# Recognition of a PTS glucose transporter subunit IIA by a minibinder

The target was the PTS glucose transporter subunit IIA from Lactobacillus sp. ESL0261.

Target sequence: MTFSTPAAGVVLPLEDVADSVFASKSMGEGFAVKPSEGSIYAPVSGKVTMLAETKHGIGITTNNGLEVLIHLGIDTVELKGNPFKLFIKKDDEVVTGQKIAFMDIKQVKDSGKDPTVIVVITNSKDKVKNVKYTLTNKSAADFDEIMSVQL

Starting minibinder sequence: MKKEEMIKILIKAYKRMEKNGEPISDGFDILIEMARKAGLLPEEIAKKVKDPKEKKKMLELLEKKYKENQ

Predicted structure:
Amino acid sequence: MTFSTPAAGVVLPLEDVADSVFASKSMGEGFAVKPSEGSIYAPVSGKVTMLAETKHGIGITTNNGLEVLIHLGIDTVELKGNPFKLFIKKDDEVVTGQKIAFMDIKQVKDSGKDPTVIVVITNSKDKVKNVKYTLTNKSAADFDEIMSVQL
Amino acid sequence: MKKEEMIKILIKAYKRMEKNGEPISDGFDILIEMARKAGLLPEEIAKKVKDPKEKKKMLELLEKKYKENQ
């Protein structure tokens, strides 16, 4: 099963993210992207099963049961959703590459925050046997494959 | 993510941030929101902390965060 980039930008390994809960992989296996553009796309197909109250977190559950969290920015909870617009609601079905949100990168940076987008499989300890990274520390264009997982 | 796993991660992350003098991270906050949406109560999480002073401190933090996530 493959994960496409949620945004155009530079792909980072999770351990380089400036949030110790994500960087330690406590929330599961995944990757991050420092976005060059504000359009946010679904990294996988599935159902929207969670939306954070301040619009910074989107949960997608795949048909094969992976629980995928997309987190918009670092320390952005305190921005109270102002930089974010969601194009989806809970229980929507999405397909890989579908535009699901917009992040105003300038507003995030002007507030002194990091716009890095984080993707983690929150049940990876339970569901994922192996992870392979296609791009790491390199630029990703729209819809590029970043990661593949074996169930 | 299972409730027991959420509890374990929250306690571990809390102790790490406290030991290191780190501010509350977004990863901790989103996990609290996941726990709240899963129906976990602050007291169910805090009761797994053995030290009474740490338990009280963590319970107060969780109650505050649950209220903010409303």

All structures and binding outcomes described here were predicted by computer, and none was measured in an assay.

## 1. Candidate M34->W

The mutation M34->W was made to the binder, and the predicted outcome was a steep decline in binding. In the starting design, M34 extended from the second helix to lie against target residues M27 and T122. With tryptophan there, no reliable bound arrangement emerged, so its contacts could not be assessed. A site that accommodated a slender, flexible methionine may have had no room for a rigid indole. The starting design remained the current lead.

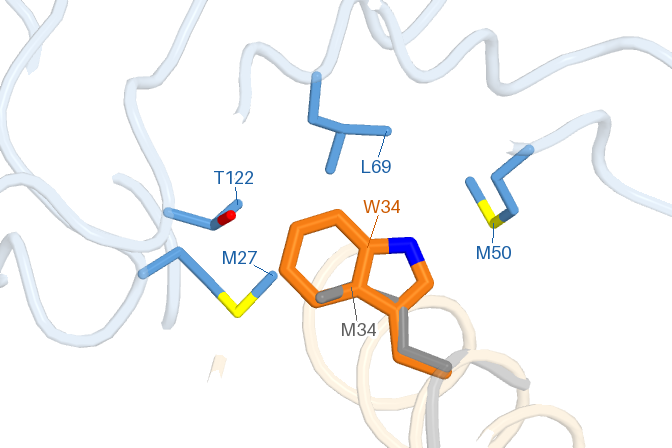
M34->W laid onto the earlier design's pose near target M27, M50, L69 and T122, with the old side chain gray, the new one orange and the target's residues blue. Throughout, dashed lines are the polar contacts of just the one model drawn; the text follows the consensus of the predictions, so the two can differ.

## 2. Candidate E5->R

E5->R rendered the binder neither more nor less potent in predicted binding. The glutamate, in the first helix, had only grazed target K125. Arginine rested against that lysine and formed a salt bridge with target D126. With opposite charges adjacent on the target, attraction to one may have been offset by repulsion from the other. The mutation was not kept.

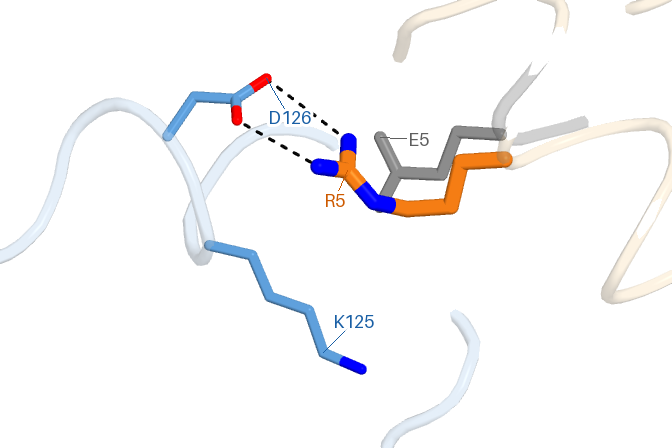
E5->R beside target K125 and D126.

## 3. Candidate D26->S

With D26->S, the binder was predicted to bind the target much more tightly. At the start of the second helix, the aspartate had touched target H71, D75 and V77 and hydrogen-bonded to the backbone of D75, T76 and V77. It had also placed its negative charge close to that of D75.

Serine preserved the backbone hydrogen bond to target D19, settled against target I74, and hydrogen-bonded to both the backbone and side chain of D75. The contacts with H71, T76 and V77 disappeared, as did the packing of binder E33 against target E53. The likely lesson was that replacing a repelled carboxylate with a small, neutral hydrogen-bonding group mattered more than the contacts surrendered. This candidate became the current lead.

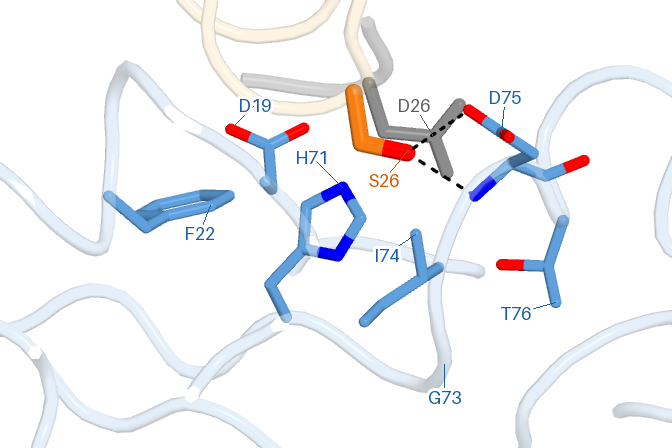
D26->S among target D19, F22, H71, G73, I74, D75 and T76.

## 4. Candidate E5->R

On the serine-containing lead, E5->R gave a comparable predicted hit. In this background the glutamate had formed a salt bridge with target K125 while lying near the similarly charged D126. Arginine gave up that bridge, leaned against K125 and hydrogen-bonded to the backbone of target S26. One polar interaction seemed to have been traded for another of similar value, and E5 was retained.

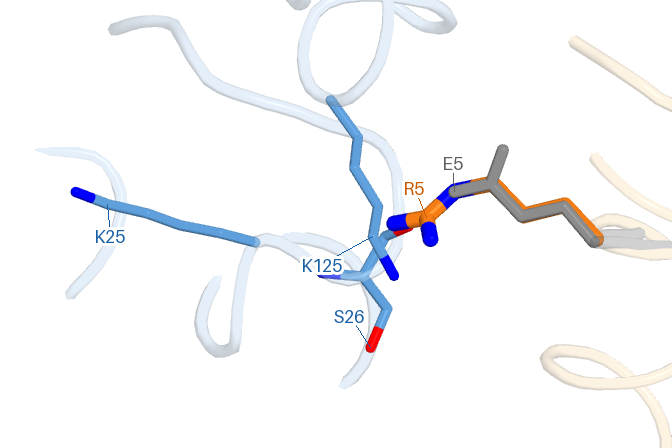
E5->R near target K25, S26 and K125.

## 5. Candidate Y14->F

The binder received Y14->F, and the computed outcome was essentially no change in binding. Neither the tyrosine nor the phenylalanine at this first-helix position made a persistent contact with the target. Removing the hydroxyl therefore left the interface with little to gain or lose, and the lead stood.

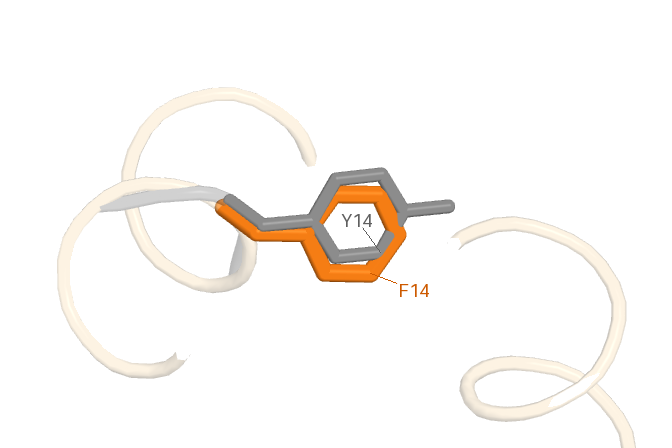
Y14->F, with no target residue close enough to be drawn.

## 6. Candidate N69->L

N69->L left the binder about as potent as the current lead in the predictions. Near the end of the fourth helix, asparagine had made only glancing contact with target E53. Leucine lay more fully against it, while the salt bridge between binder R36 and E53 was lost. A nonpolar group offers little to a carboxylate, and any benefit from closer packing may have been cancelled by the missing bridge. The mutation was set aside.

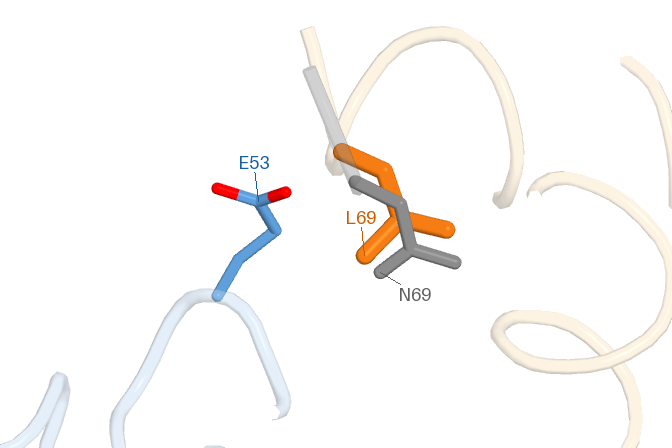
N69->L next to target E53.

## 7. Candidate A13->H

With A13->H, the modelled binder appeared to hold the target more tightly. The short alanine in the first helix had scarcely reached target V21. Histidine made contact with both V21 and target S26, and formed a hydrogen bond with the serine. An imidazole combines a flat packing surface with polar nitrogens, which plausibly suited a patch presenting a nonpolar side chain alongside a polar one. The candidate, carrying D26->S/A13->H, became the current lead.

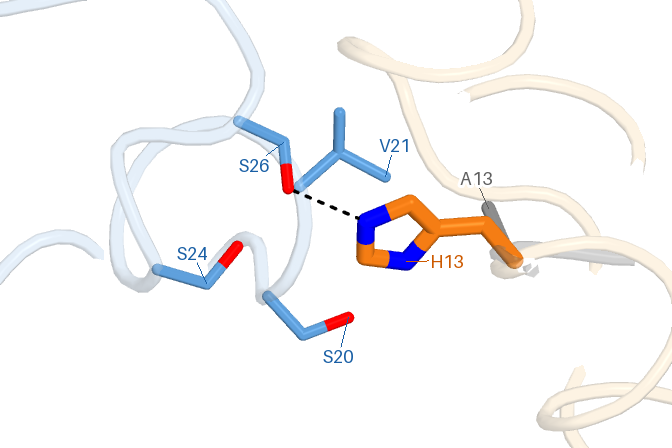
A13->H near target S20, V21, S24 and S26.

## 8. Candidate E5->R

Added to the histidine-containing lead, E5->R was a comparable hit by prediction. The glutamate had sat near the negative charge of target D126, whereas arginine lay against the positive K125. The reversal thus exchanged one unfavorable neighbor for another. As in the earlier backgrounds, this mixed-charge patch showed no evident preference between the two residues, and E5 stayed.

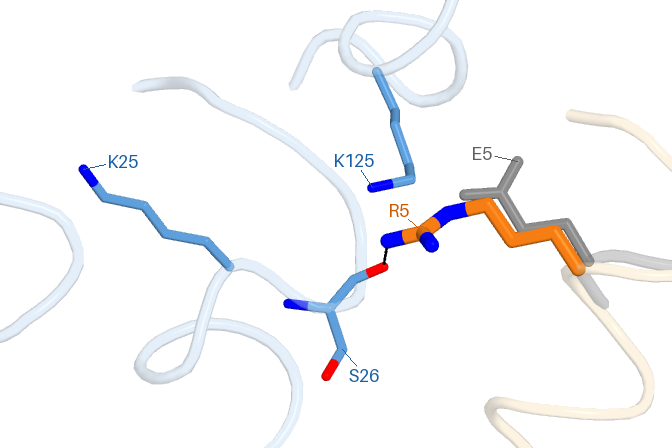
E5->R alongside target K25, S26 and K125.

## 9. Candidate M34->R

The mutation M34->R was introduced, and predicted binding declined sharply. Arginine still touched target M27 but no longer reached T122, and the binder shifted on the target. Binder M1 lost its contacts with target M27 and T122, together with its backbone hydrogen bond to E67. New contacts from binder R16, S26 and I30 to target S20, D75 and F22, respectively, did not make up the difference.

Taken with the tryptophan result, this suggested that position 34 needed a nonpolar side chain of moderate size, and that disturbing it could unseat the binder's N terminus as well. M34 was retained.

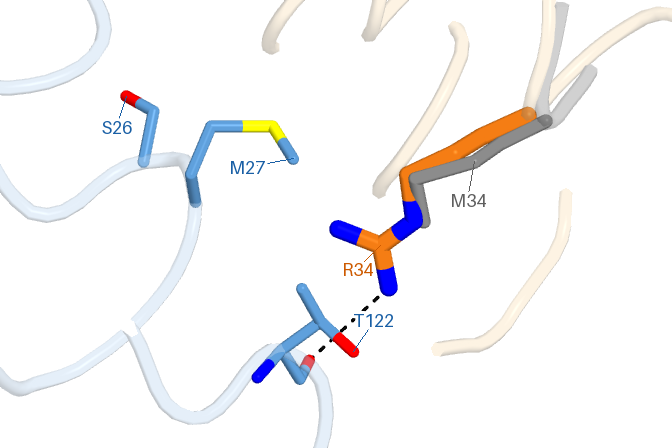
M34->R near target S26, M27 and T122, with the old binder laid onto the new pose.

## 10. Candidate P23->K

P23->K made the binder neither stronger nor weaker in computed binding. The proline lay in the loop between the first two helices and had no lasting contact with the target, and the lysine found none either. The loop apparently tolerated both the added charge and the freer backbone. The lead was unchanged.

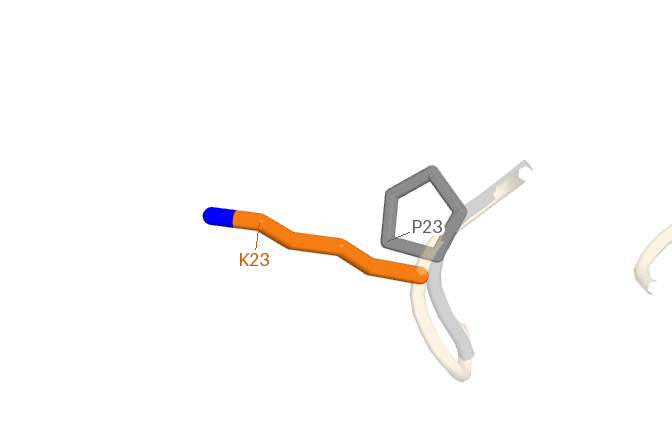
P23->K, with no target residue near enough to be shown.

## 11. Candidate K2->E

With K2->E, the binder was expected to bind about as tightly as before. Both residues merely brushed target D126 from the N-terminal loop. Turning a positive charge negative near an aspartate might ordinarily carry a penalty, but this contact was probably too marginal for the sign to matter. The mutation was not carried forward.

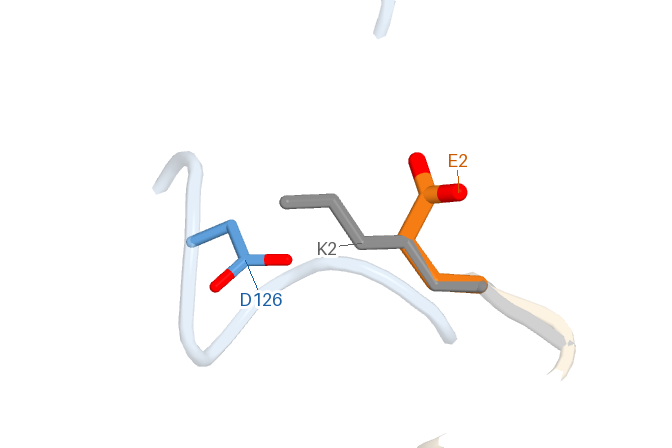
K2->E near target D126.

## 12. Candidate M17->F

The binder with M17->F was predicted to be on a par with the current lead. The methionine, in the first helix, had not consistently touched the target, and phenylalanine just skimmed target S20 and V21. The ring likely covered too little surface to gain from its hydrophobicity. M17 remained in place.

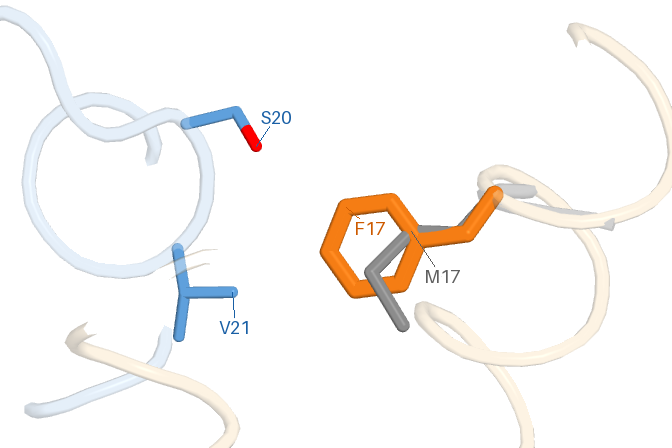
M17->F near target S20 and V21.

## 13. Candidate I24->K

The binder was given I24->K, with no appreciable change in predicted binding. From the loop preceding the second helix, isoleucine had only grazed target D75. Lysine lay along D75 and formed a salt bridge with target E78, but also approached the positive charge of target K113. That repulsion may have offset the bridge, and ion pairs exposed to water often contribute little in any case. The mutation was not adopted.

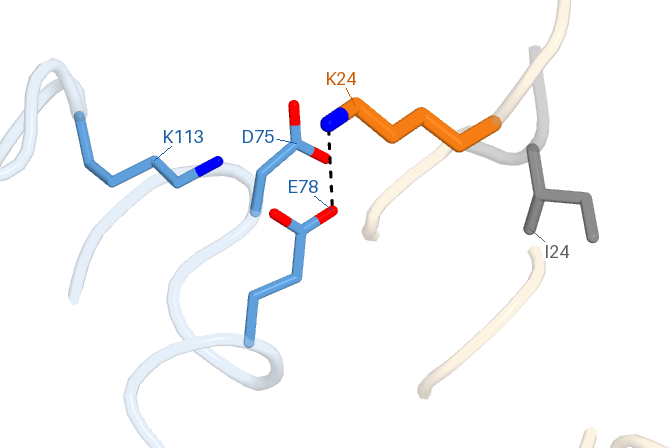
I24->K among target D75, E78 and K113.

## 14. Candidate F28->W

F28->W left the binder's predicted potency about where it had been. Like the phenylalanine it replaced in the second helix, tryptophan made only slight contact with target V21. Binder H13 ceased to pack against target S26, without an evident cost. The larger ring added no useful surface to the interface, and the lead stood.

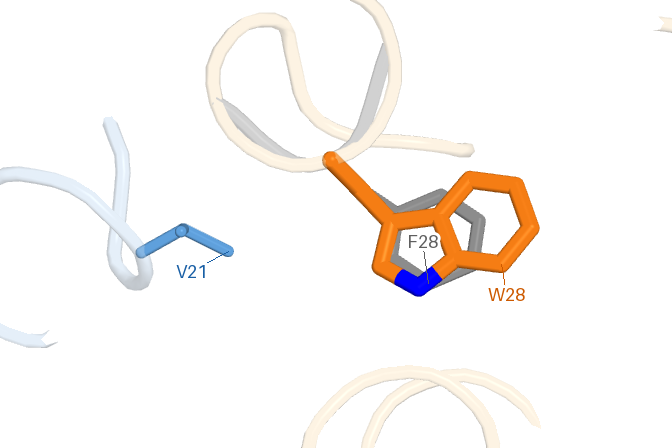
F28->W near target V21.

## 15. Candidate L31->Q

With L31->Q, the binder appeared in the predictions to bind less tightly. Leucine had rested against target M27 from the second helix. Glutamine kept that contact, and binder I30 also came to touch M27, so lost contacts did not explain the decline. The probable cause was chemical: an amide placed against methionine gives up hydrogen bonds to water and receives little in return. L31 was retained.

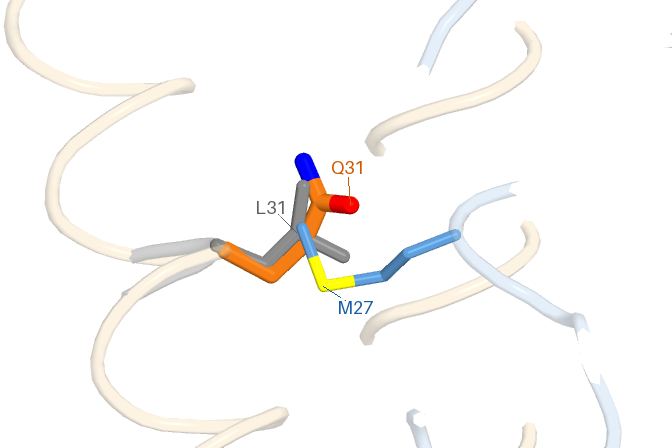
L31->Q against target M27.

## 16. Candidate M1->D

The binder with M1->D was a far weaker predicted hit than the current lead. The N-terminal methionine had nestled against target M27 and T122, with its backbone hydrogen-bonded to target E67. Aspartate held no stable contact, and the pose changed. Binder I9 lost target S26, binder E33 lost target A52, and binder E5 moved away from target D126.

Binder L31 gained contact with target V21, and binder S26 gained a backbone hydrogen bond to target D75, but these did not compensate. A short, charged side chain presumably could not replace methionine's nonpolar packing, and the nearby E67 may also have repelled it. The mutation was discarded.

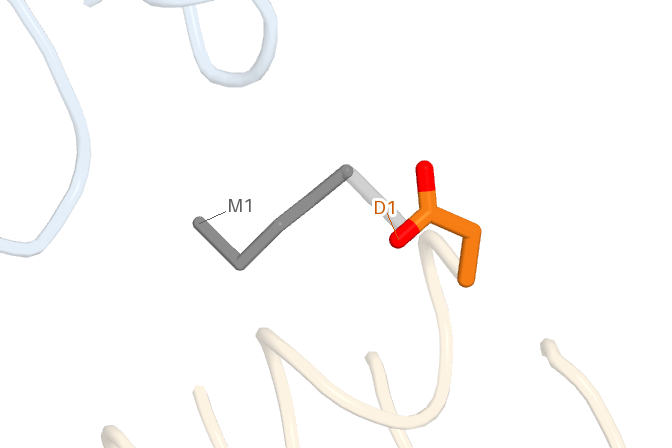
M1->D with the old binder laid onto the new pose and no target residue close enough to be drawn.

## 17. Candidate M1->R

The mutation M1->R was made, and the computed outcome was a large decline in binding. No dependable pose was obtained, so nothing could be said about what replaced the methionine's contacts with target M27, T122 and E67. Arginine was long and opposite in charge to E67, yet it too fared poorly. Since both signs of charge were penalized, the site most likely depended on nonpolar packing. M1 stayed.

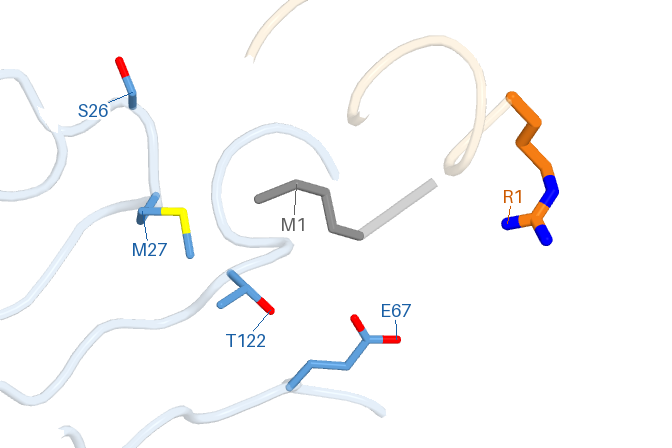
M1->R laid onto the earlier design's pose near target S26, M27, E67 and T122.

## 18. Candidate F28->L

F28->L rendered the binder no more and no less potent by prediction. Leucine made the same faint contact with target V21 as phenylalanine had. With a larger and a smaller hydrophobic residue both tolerated, position 28 seemed too peripheral for side-chain size to matter much. The lead kept F28.

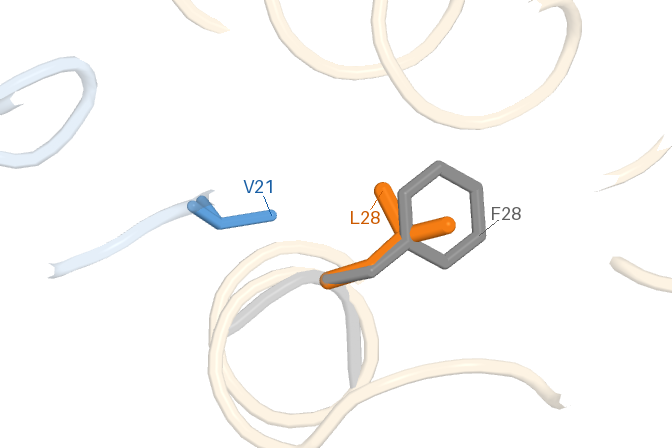
F28->L near target V21.

## 19. Candidate D29->P

With D29->P, the binder was predicted to bind the target less tightly. Aspartate had just reached target V77, while proline lay more firmly against it, and binder S26 gained a backbone hydrogen bond to target D75. These contacts did not account for the decline. Proline lacks a backbone amide hydrogen and restricts the chain, so it may have strained the first turn of the second helix, which bore directly on the target. The mutation was not kept.

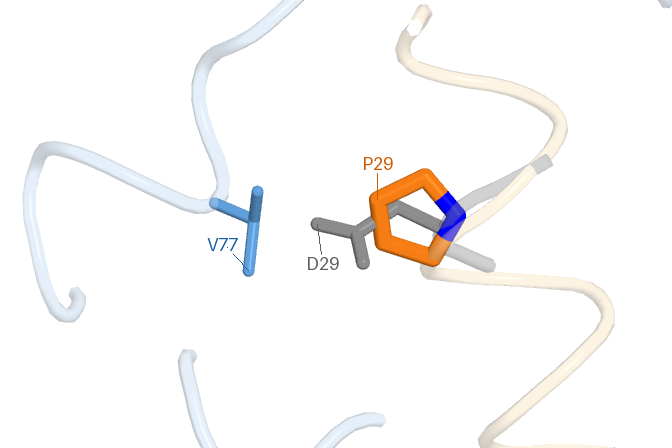
D29->P beside target V77.

## What the target favored in a binder

The best design overall was candidate 7, carrying D26->S/A13->H. It was predicted to bind far better than the starting design, and its interface was modelled with confidence.

Final minibinder sequence: MKKEEMIKILIKHYKRMEKNGEPISSGFDILIEMARKAGLLPEEIAKKVKDPKEKKKMLELLEKKYKENQ

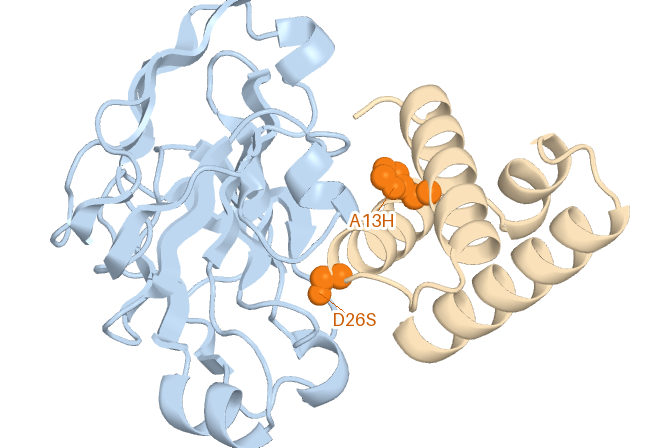
The whole final complex, with the target pale blue, the binder pale orange and the side chains that differ from the start shown as orange spheres.

The predictions favored nonpolar side chains around target M27 and T122. Binder M1 and M34 touched both residues, and binder L31 added to the contact with M27. Methionine was preferred to every replacement tried at positions 1 and 34, and leucine to glutamine at position 31.

Beside the acidic target residues D19 and D75, the predictions favored a small, neutral hydrogen-bonding residue, serine, at binder position 26. Binder S25 and the backbone of G27 also hydrogen-bonded to D19. At binder position 13, histidine was favored over alanine, probably because it could both reach target V21 and hydrogen-bond to target S26.

Other modelled contacts were never tested by mutation. Binder I30 lay against target H56, L69 and H71, binder I9 touched target S26, and binder R16 hydrogen-bonded to target S20. Binder R36 and K37 formed salt bridges with target E53. By contrast, the mutations tried at binder positions 2, 5, 14, 17, 23, 24, 28 and 69 made little predicted difference, even when they added a salt bridge.

Above all, the predictions favored keeping the binder's nonpolar contacts with target M27 intact while avoiding charge at positions 1 and 34, a bulky ring at 34, a polar amide at 31, a carboxylate at 26 and proline at 29.